Client: An arginine juts from a helix of flowering-plant Selenoprotein F, amid hydrophobic side chains. How does my nanobody meet that site?

Target: MVADLVDDCRKCCTEDSDDSISKLVYSGAIIEVCMRKLVFYPEVVGFLEEDKDDFPYVESRYAYGSPPKLIMLDDKGEQKETIRIDNWKREHIRQFLTEKVKPAKSEA

Starting nanobody: QLQLVESGGGLVQAGGSMRLSCAASGSIRNYYMGWHRQAPGKQRELVAAILNRLTYYDDSVKGRFTISRDNTKNTVYLQMNSLKVEDTAVYYCARVDTGSTYYEYWGQGTQVTVSS

The two are predicted to dock like this:
């Protein structure tokens, strides 16, 4: 049996504010797509061409047959969540990564 | 109707180099252009692709093959270095359109034969 640290925020809603006020913030992400499928996702292409360099802790990965998705990573580089981005606008991808991906590393 | 014509194939010794060209009868700007290959008895497989500034290479050719294009000549190139016998195949150029109707244009192919 493995300790279960999954964010189960739906089950924790009570009036006594046991809310999940600490939302998961990720240390990195992988944007994964099939190269050929990119023909159907011009917003994702725009992000990859123009915006990706603004996010050094986000990697791109090409995987055969993969729909466009974000694979969110924790401090240890382990996958925590996978989010389909098929219909996302370029600006939405930028905004999400800006708000949700914070490098864990701090200068000493 | 767009036509694609591959050229540059032929016989080459292992370790050699060859450059394939794919001449299009119309614009290739902002289109997905891909090189595929099919060896006898095998399924056609994607080798390299270019979309705008993004490029993709199959792991079997990474570091040896380079896709490029000249939008003013409507031509896509595949530079193949350090060729191996396993690279022997018919090489096809493709353009994918996604306007009002999805459509794929394919060339007739050019044979590449790598001898040991």
């Amino acid at each position: 049996m493995v300790a279960d640290l999954v964010d189960d925020c739906r089950k924790c809603c009570t009036e006594d504010s046991d809310d999940s006020i600490s939302k998961l913030v990720y240390s990195g992400a992988i944007i994964e797509v099939c190269m050929r499928k990119l023909v159907f996702y011009p917003e994702v292409v725009g992000f990859l061409e123009e915006d990706k360099d603004d996010f050094p802790y986000v990697e791109s990965r090409y995987a055969y047959g993969s729909p466009p998705k974000l694979i969110m990573l924790d401090d240890k580089g382990e996958q925590k969540e996978t989010i389909r981005i098929d219909n996302w606008k370029r600006e939405h991808i930028r905004q999400f990564l800006t708000e949700k991906v914070k490098p864990a590393k701090s200068e000493a | 109707q767009l036509q694609l014509v591959e050229s540059g194939g032929g016989l080459v010794q292992a370790g050699g180099s060859m450059r394939l060209s794919c001449a299009a009868s119309g614009s290739i700007r902002n289109y997905y252009m891909g090189w595929h290959r099919q060896a006898p008895g095998k399924q056609r497989e994607l080798v390299a692709a270019i979309l705008n500034r993004l490029t993709y290479y199959d792991d079997s050719v990474k570091g040896r093959f380079t896709i490029s294009r000249d939008n003013t000549k409507n031509t896509v190139y595949l530079q193949m270095n350090s060729l191996k016998v396993e690279d022997t195949a018919v090489y096809y150029c493709a353009r994918v359109d996604t306007g009002s109707t999805y459509y794929e244009y394919w060339g007739q192919g050019t044979q590449v034969t790598v001898s040991s």

Consultant: Its CDR1 and CDR3 loops cover that arginine, target R36, while CDR2 reaches target E49. Numbering is sequential along each chain, with no antibody scheme. All structures and binding effects here are computed estimates, untested by experiment.

Client: Binder E104 forms a salt bridge with target R36. What is expected of E104D?

Consultant: Likely impaired binding relative to the start. No reliable pose emerges. Aspartate keeps the charge but may be too short to reach.

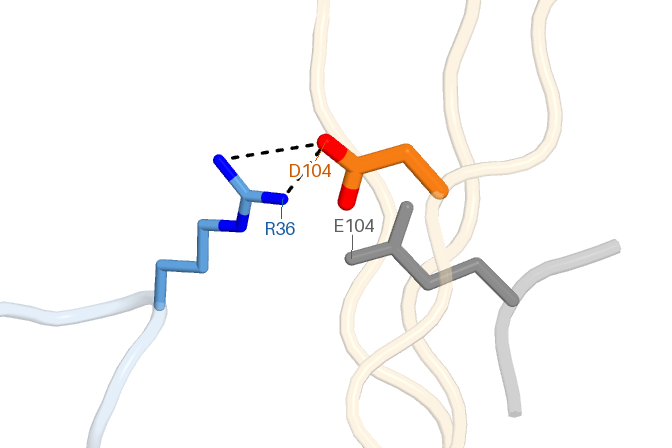
E104D beside target R36, with the old side chain gray, the new orange and target residues blue. Dashes in these pictures mark polar contacts in a single prediction; the text counts only contacts that most of the models share.

Client: Binder Y32 contacts target M35, R36 and V39; binder T98 contacts target V39 and F40. Is Y32F/T98R better or worse?

Consultant: Predicted better, so it becomes the parent sequence for later steps. F32 keeps target M35 and R36, and R98 keeps both partners. The contacts don't explain the gain, and neither swap can take sole credit.

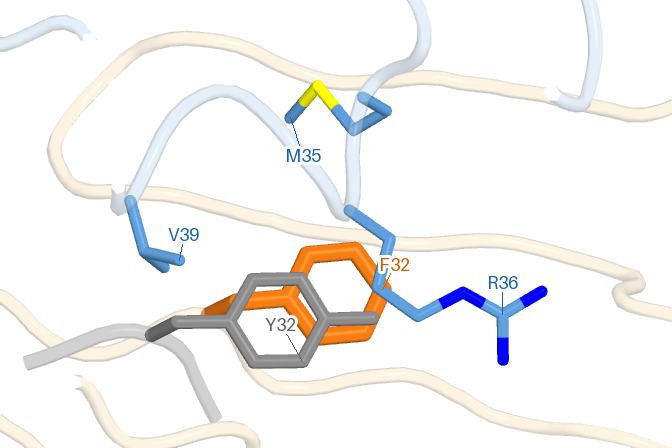
Y32F beside target M35, R36 and V39.

Client: Binder L51 touches target L38, and binder R98 target V39 and F40. If built, would L51I/R98P beat the parent sequence?

Consultant: Probably not; they're predicted even, so the parent sequence stays. I51 adds target M35 and V39, P98 keeps its partners, and binder L54 gains target V45. Extra contact need not help.

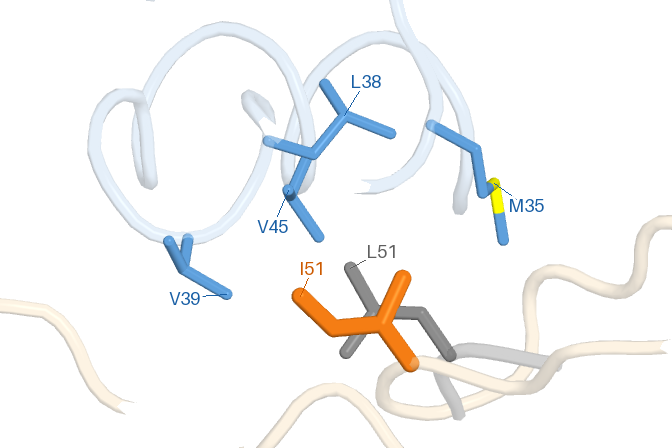
L51I beside target M35, L38, V39 and V45.

Client: Does R98F, over the same target V39 and F40, raise, lower or preserve binding?

Consultant: It lowers predicted binding. F98 adds target R36 and K37, and binder L51 gains target V39, but binder N52 loses target E49 and binder Y56 loses target M35. The ring may shift the whole nanobody.

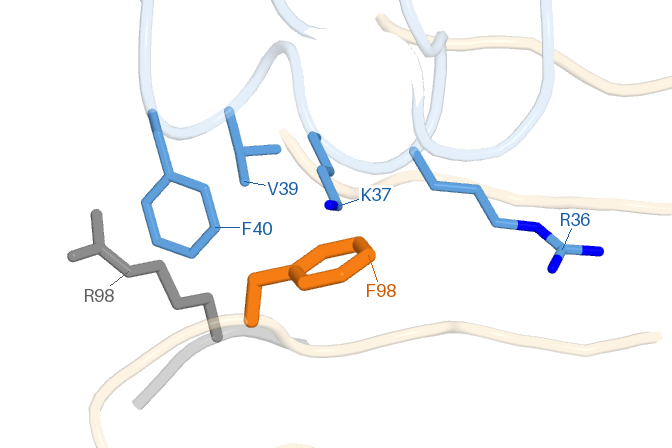
R98F beside target R36, K37, V39 and F40, with the old binder laid onto the new pose.

Client: Quick question: on this parent sequence, does E104D, at the salt bridge to target R36, improve binding?

Consultant: No, it's predicted to bind far worse, with no dependable pose. Both backgrounds suggest that glutamate's length matters.

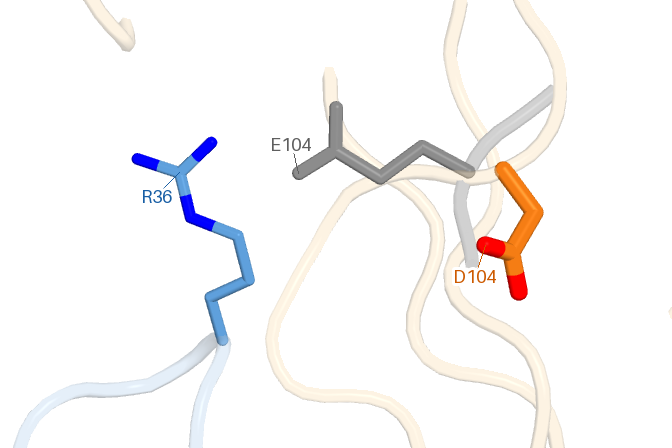
E104D beside target R36, with the variant laid onto the earlier design's pose.

Client: Binder R53 rests against target E49 and hydrogen-bonds to its backbone. What consequence does R53Y have?

Consultant: Modelled binding becomes far weaker, and the placement is uncertain. Tyrosine probably can't reproduce that bond, and it removes a positive charge near target E49 and E50.

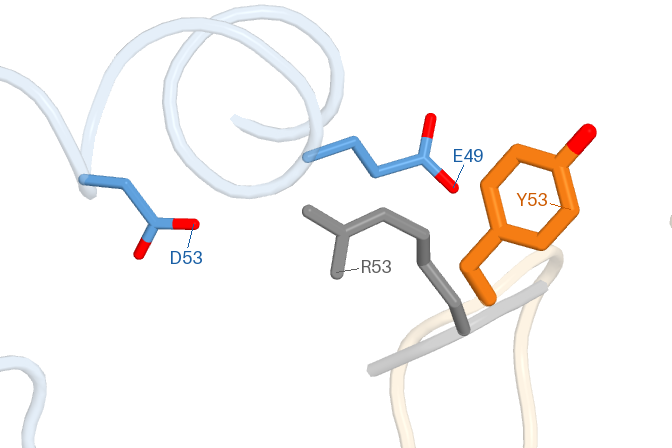
R53Y beside target E49 and D53.

Client: Binder N52 hydrogen-bonds to target E49, while binder R98 covers target V39 and F40. What's the outlook for N52G/R98P?

Consultant: Severely impaired binding is expected, without a settled pose. Glycine loosens a backbone and proline restricts it, so together they may disturb the loops; this step can't separate them.

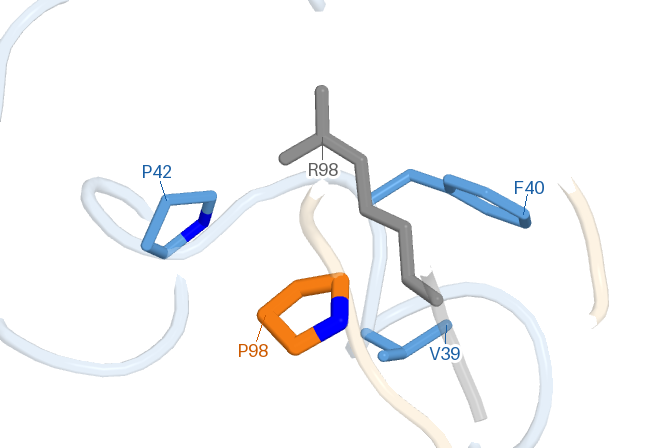
R98P beside target V39, F40 and P42.

Client: Binder F32 lies against target M35 and R36, and binder R98 against target V39 and F40. Does F32W/R98Q bind better or worse?

Consultant: Far worse, by prediction, with no convincing arrangement. Tryptophan may be too bulky, though glutamine could contribute.

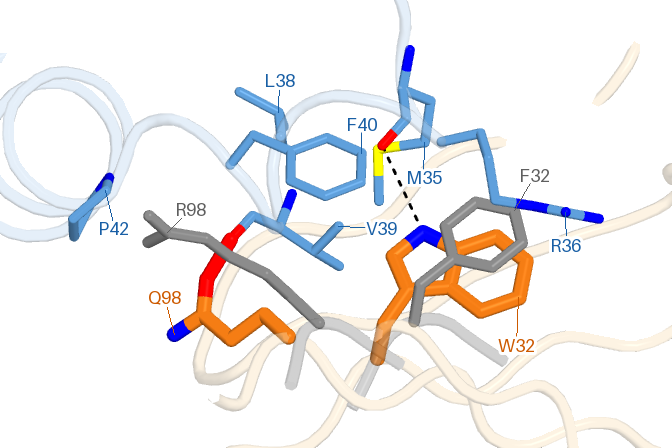
F32W/R98Q beside target M35, R36, V39 and F40.

Client: Binder Y56 meets target M35 and Y62. Would a Y56W variant beat the parent sequence?

Consultant: Probably not; it's expected to fall far short. Its pose is unresolved, perhaps because the larger ring doesn't fit.

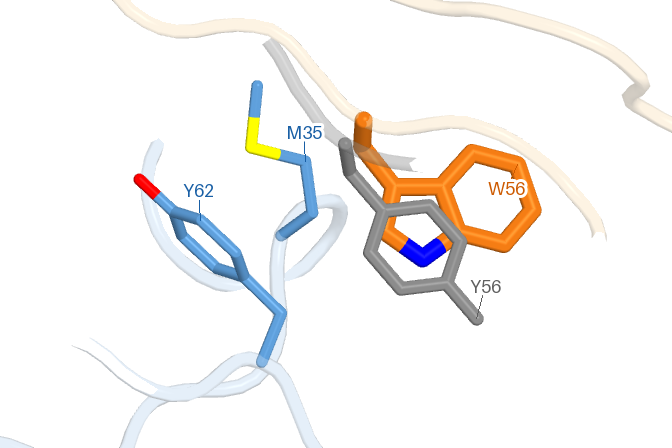
Y56W beside target M35 and Y62.

Client: Which way does F32E move binding, replacing the ring against target M35 and R36?

Consultant: Sharply down in the predictions, leaving no trustworthy pose. An acid might pair with arginine, but burying charge beside methionine and losing the ring probably cost more.

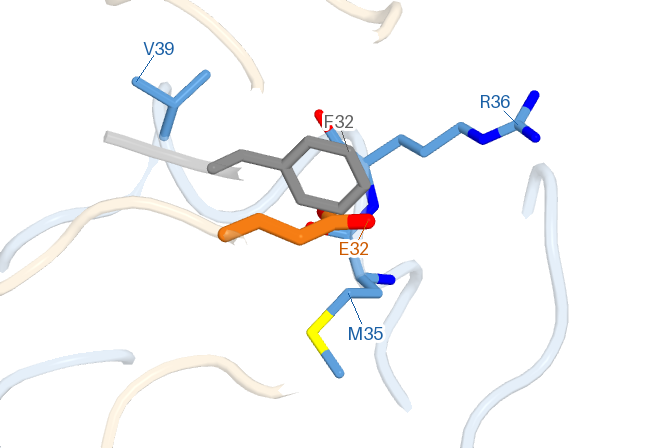
F32E beside target M35, R36 and V39.

Client: Binder L54 touches target L48 and E49, and binder Y102 target F40. Does L54N/Y102M bind better?

Consultant: No, computed binding is far worse, with no clear placement. Putting a polar group against leucine, losing an aromatic pairing, or both could be responsible.

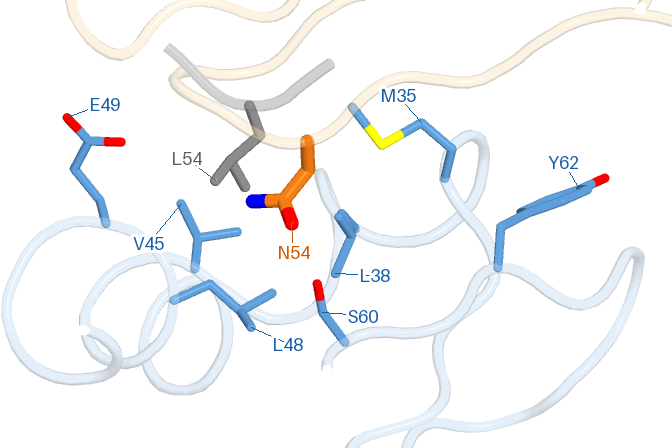
L54N beside target residues including V45, L48 and E49.

Client: What follows from F32M/R53Y, changing the ring on target M35 and R36 and the hydrogen-bond donor to target E49?

Consultant: Predicted binding becomes much weaker, and no pose is credible. R53Y already did that alone, so we learn little about methionine.

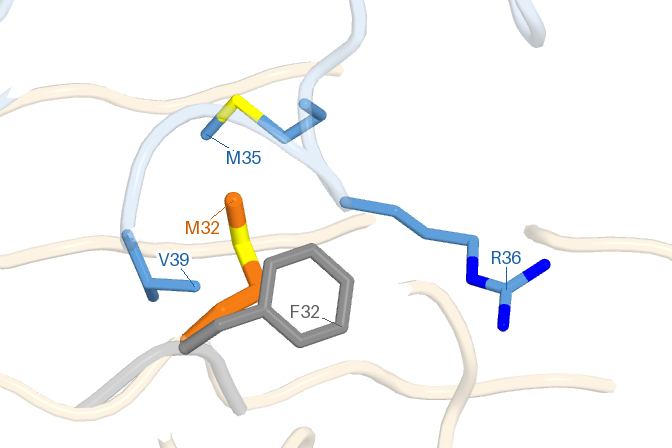
F32M beside target M35, R36 and V39.

Client: What do you expect from Y56M, where the tyrosine meets target M35 and Y62?

Consultant: Binding is predicted to be heavily impaired, its geometry uncertain. With tryptophan also disfavored, this spot seems to want a ring of tyrosine's size.

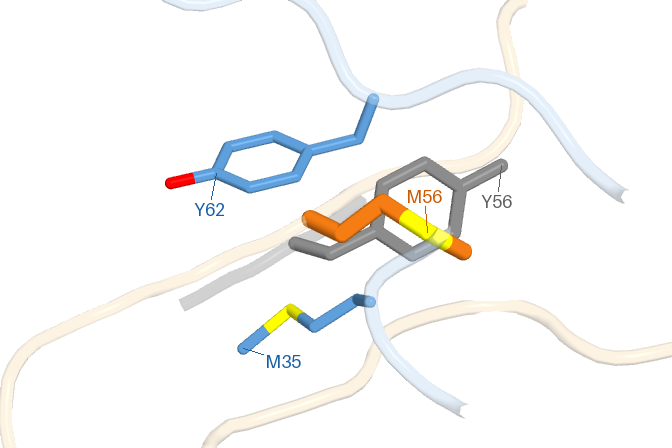
Y56M beside target M35 and Y62.

Client: Take N52G alone, where the asparagine touches and hydrogen-bonds to target E49. Better or worse?

Consultant: Better in the model, making it the new parent sequence. G52 only grazes target E49, so contacts don't explain it; glycine may ease the CDR2 turn. The earlier loss with N52G/R98P apparently came from proline or the combination.

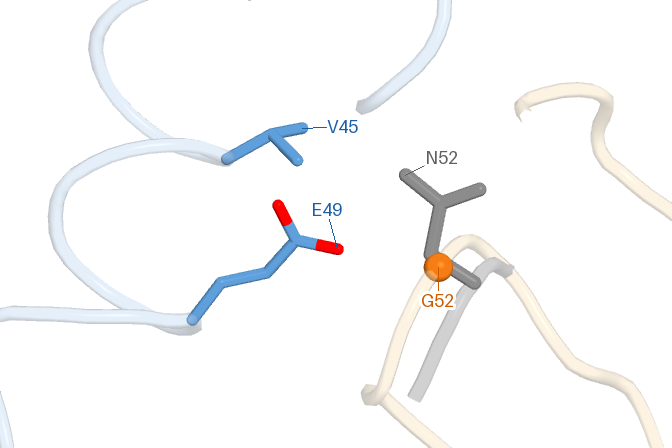
N52G beside target V45 and E49.

Client: Binder R98 now touches target V39; binder Y102 hydrogen-bonds to target R36 and leans on target F40. Would R98P/Y102G outdo this parent sequence?

Consultant: Probably not; it's predicted to fall short. P98 merely brushes target V39 and F40, and G102 scarcely reaches F40. Uncovering that hydrophobic patch may be the cost, though either swap could contribute.

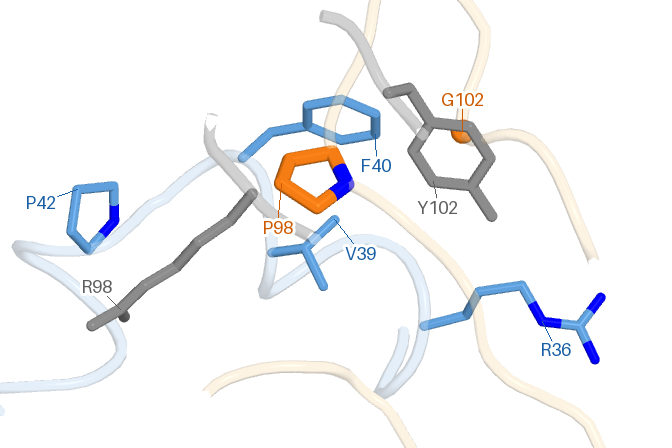
R98P/Y102G beside target R36, V39, F40 and P42.

Client: Binder V96 sits against target V39. Does V96I raise, lower or preserve binding?

Consultant: It raises predicted binding and is kept. I96 holds target V39 and adds target R36, while binder framework residue L46 gains target M35. The extra carbon plausibly fills a gap.

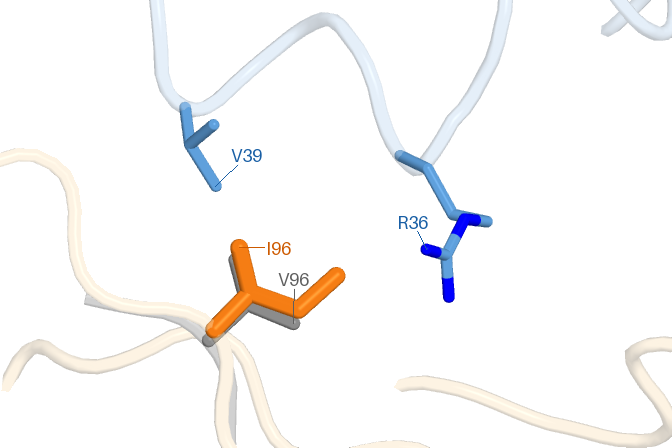
V96I beside target R36 and V39.

Client: Which design comes out best?

Consultant: Y32F/N52G/V96I/T98R, predicted to bind far better than the start, with moderate confidence in its interface.

Its sequence: QLQLVESGGGLVQAGGSMRLSCAASGSIRNYFMGWHRQAPGKQRELVAAILGRLTYYDDSVKGRFTISRDNTKNTVYLQMNSLKVEDTAVYYCARIDRGSTYYEYWGQGTQVTVSS

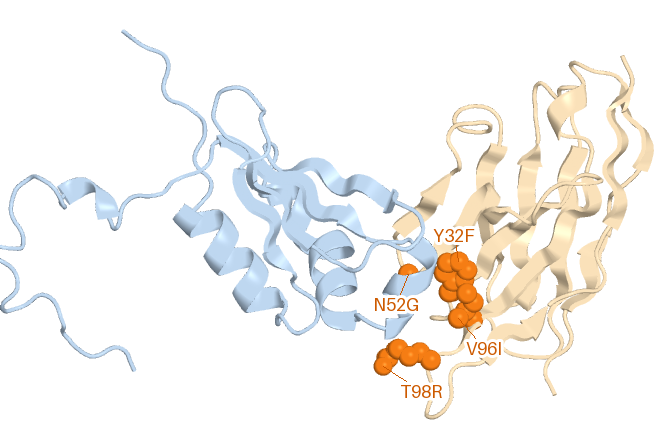
The final complex, with the target pale blue, the binder pale orange and side chains that differ from the start as orange spheres.

Client: So what does this target want from a binder?

Consultant: The predictions favor closely fitted hydrophobic cover for target M35, L38, V39 and F40, supplied by binder F32, L51, Y56, I96 and Y102, with L46 and A49 assisting. Binder R98 also lies on that patch, though its benefit is never isolated. Target R36 takes a salt bridge from binder E104 and hydrogen bonds from binder H36 and Y102. At the acidic edge, binder R53 bonds to target E49's backbone and pairs with target E50, flanked by glycine at binder position 52 and by binder L54 against target L48.

On the binder, the predictions argue against shortening E104, tyrosine at 53, an acid at 32, phenylalanine at 98, and tryptophan or methionine at 56. They also favor keeping L54 hydrophobic and Y102 aromatic, though that evidence comes only from paired swaps.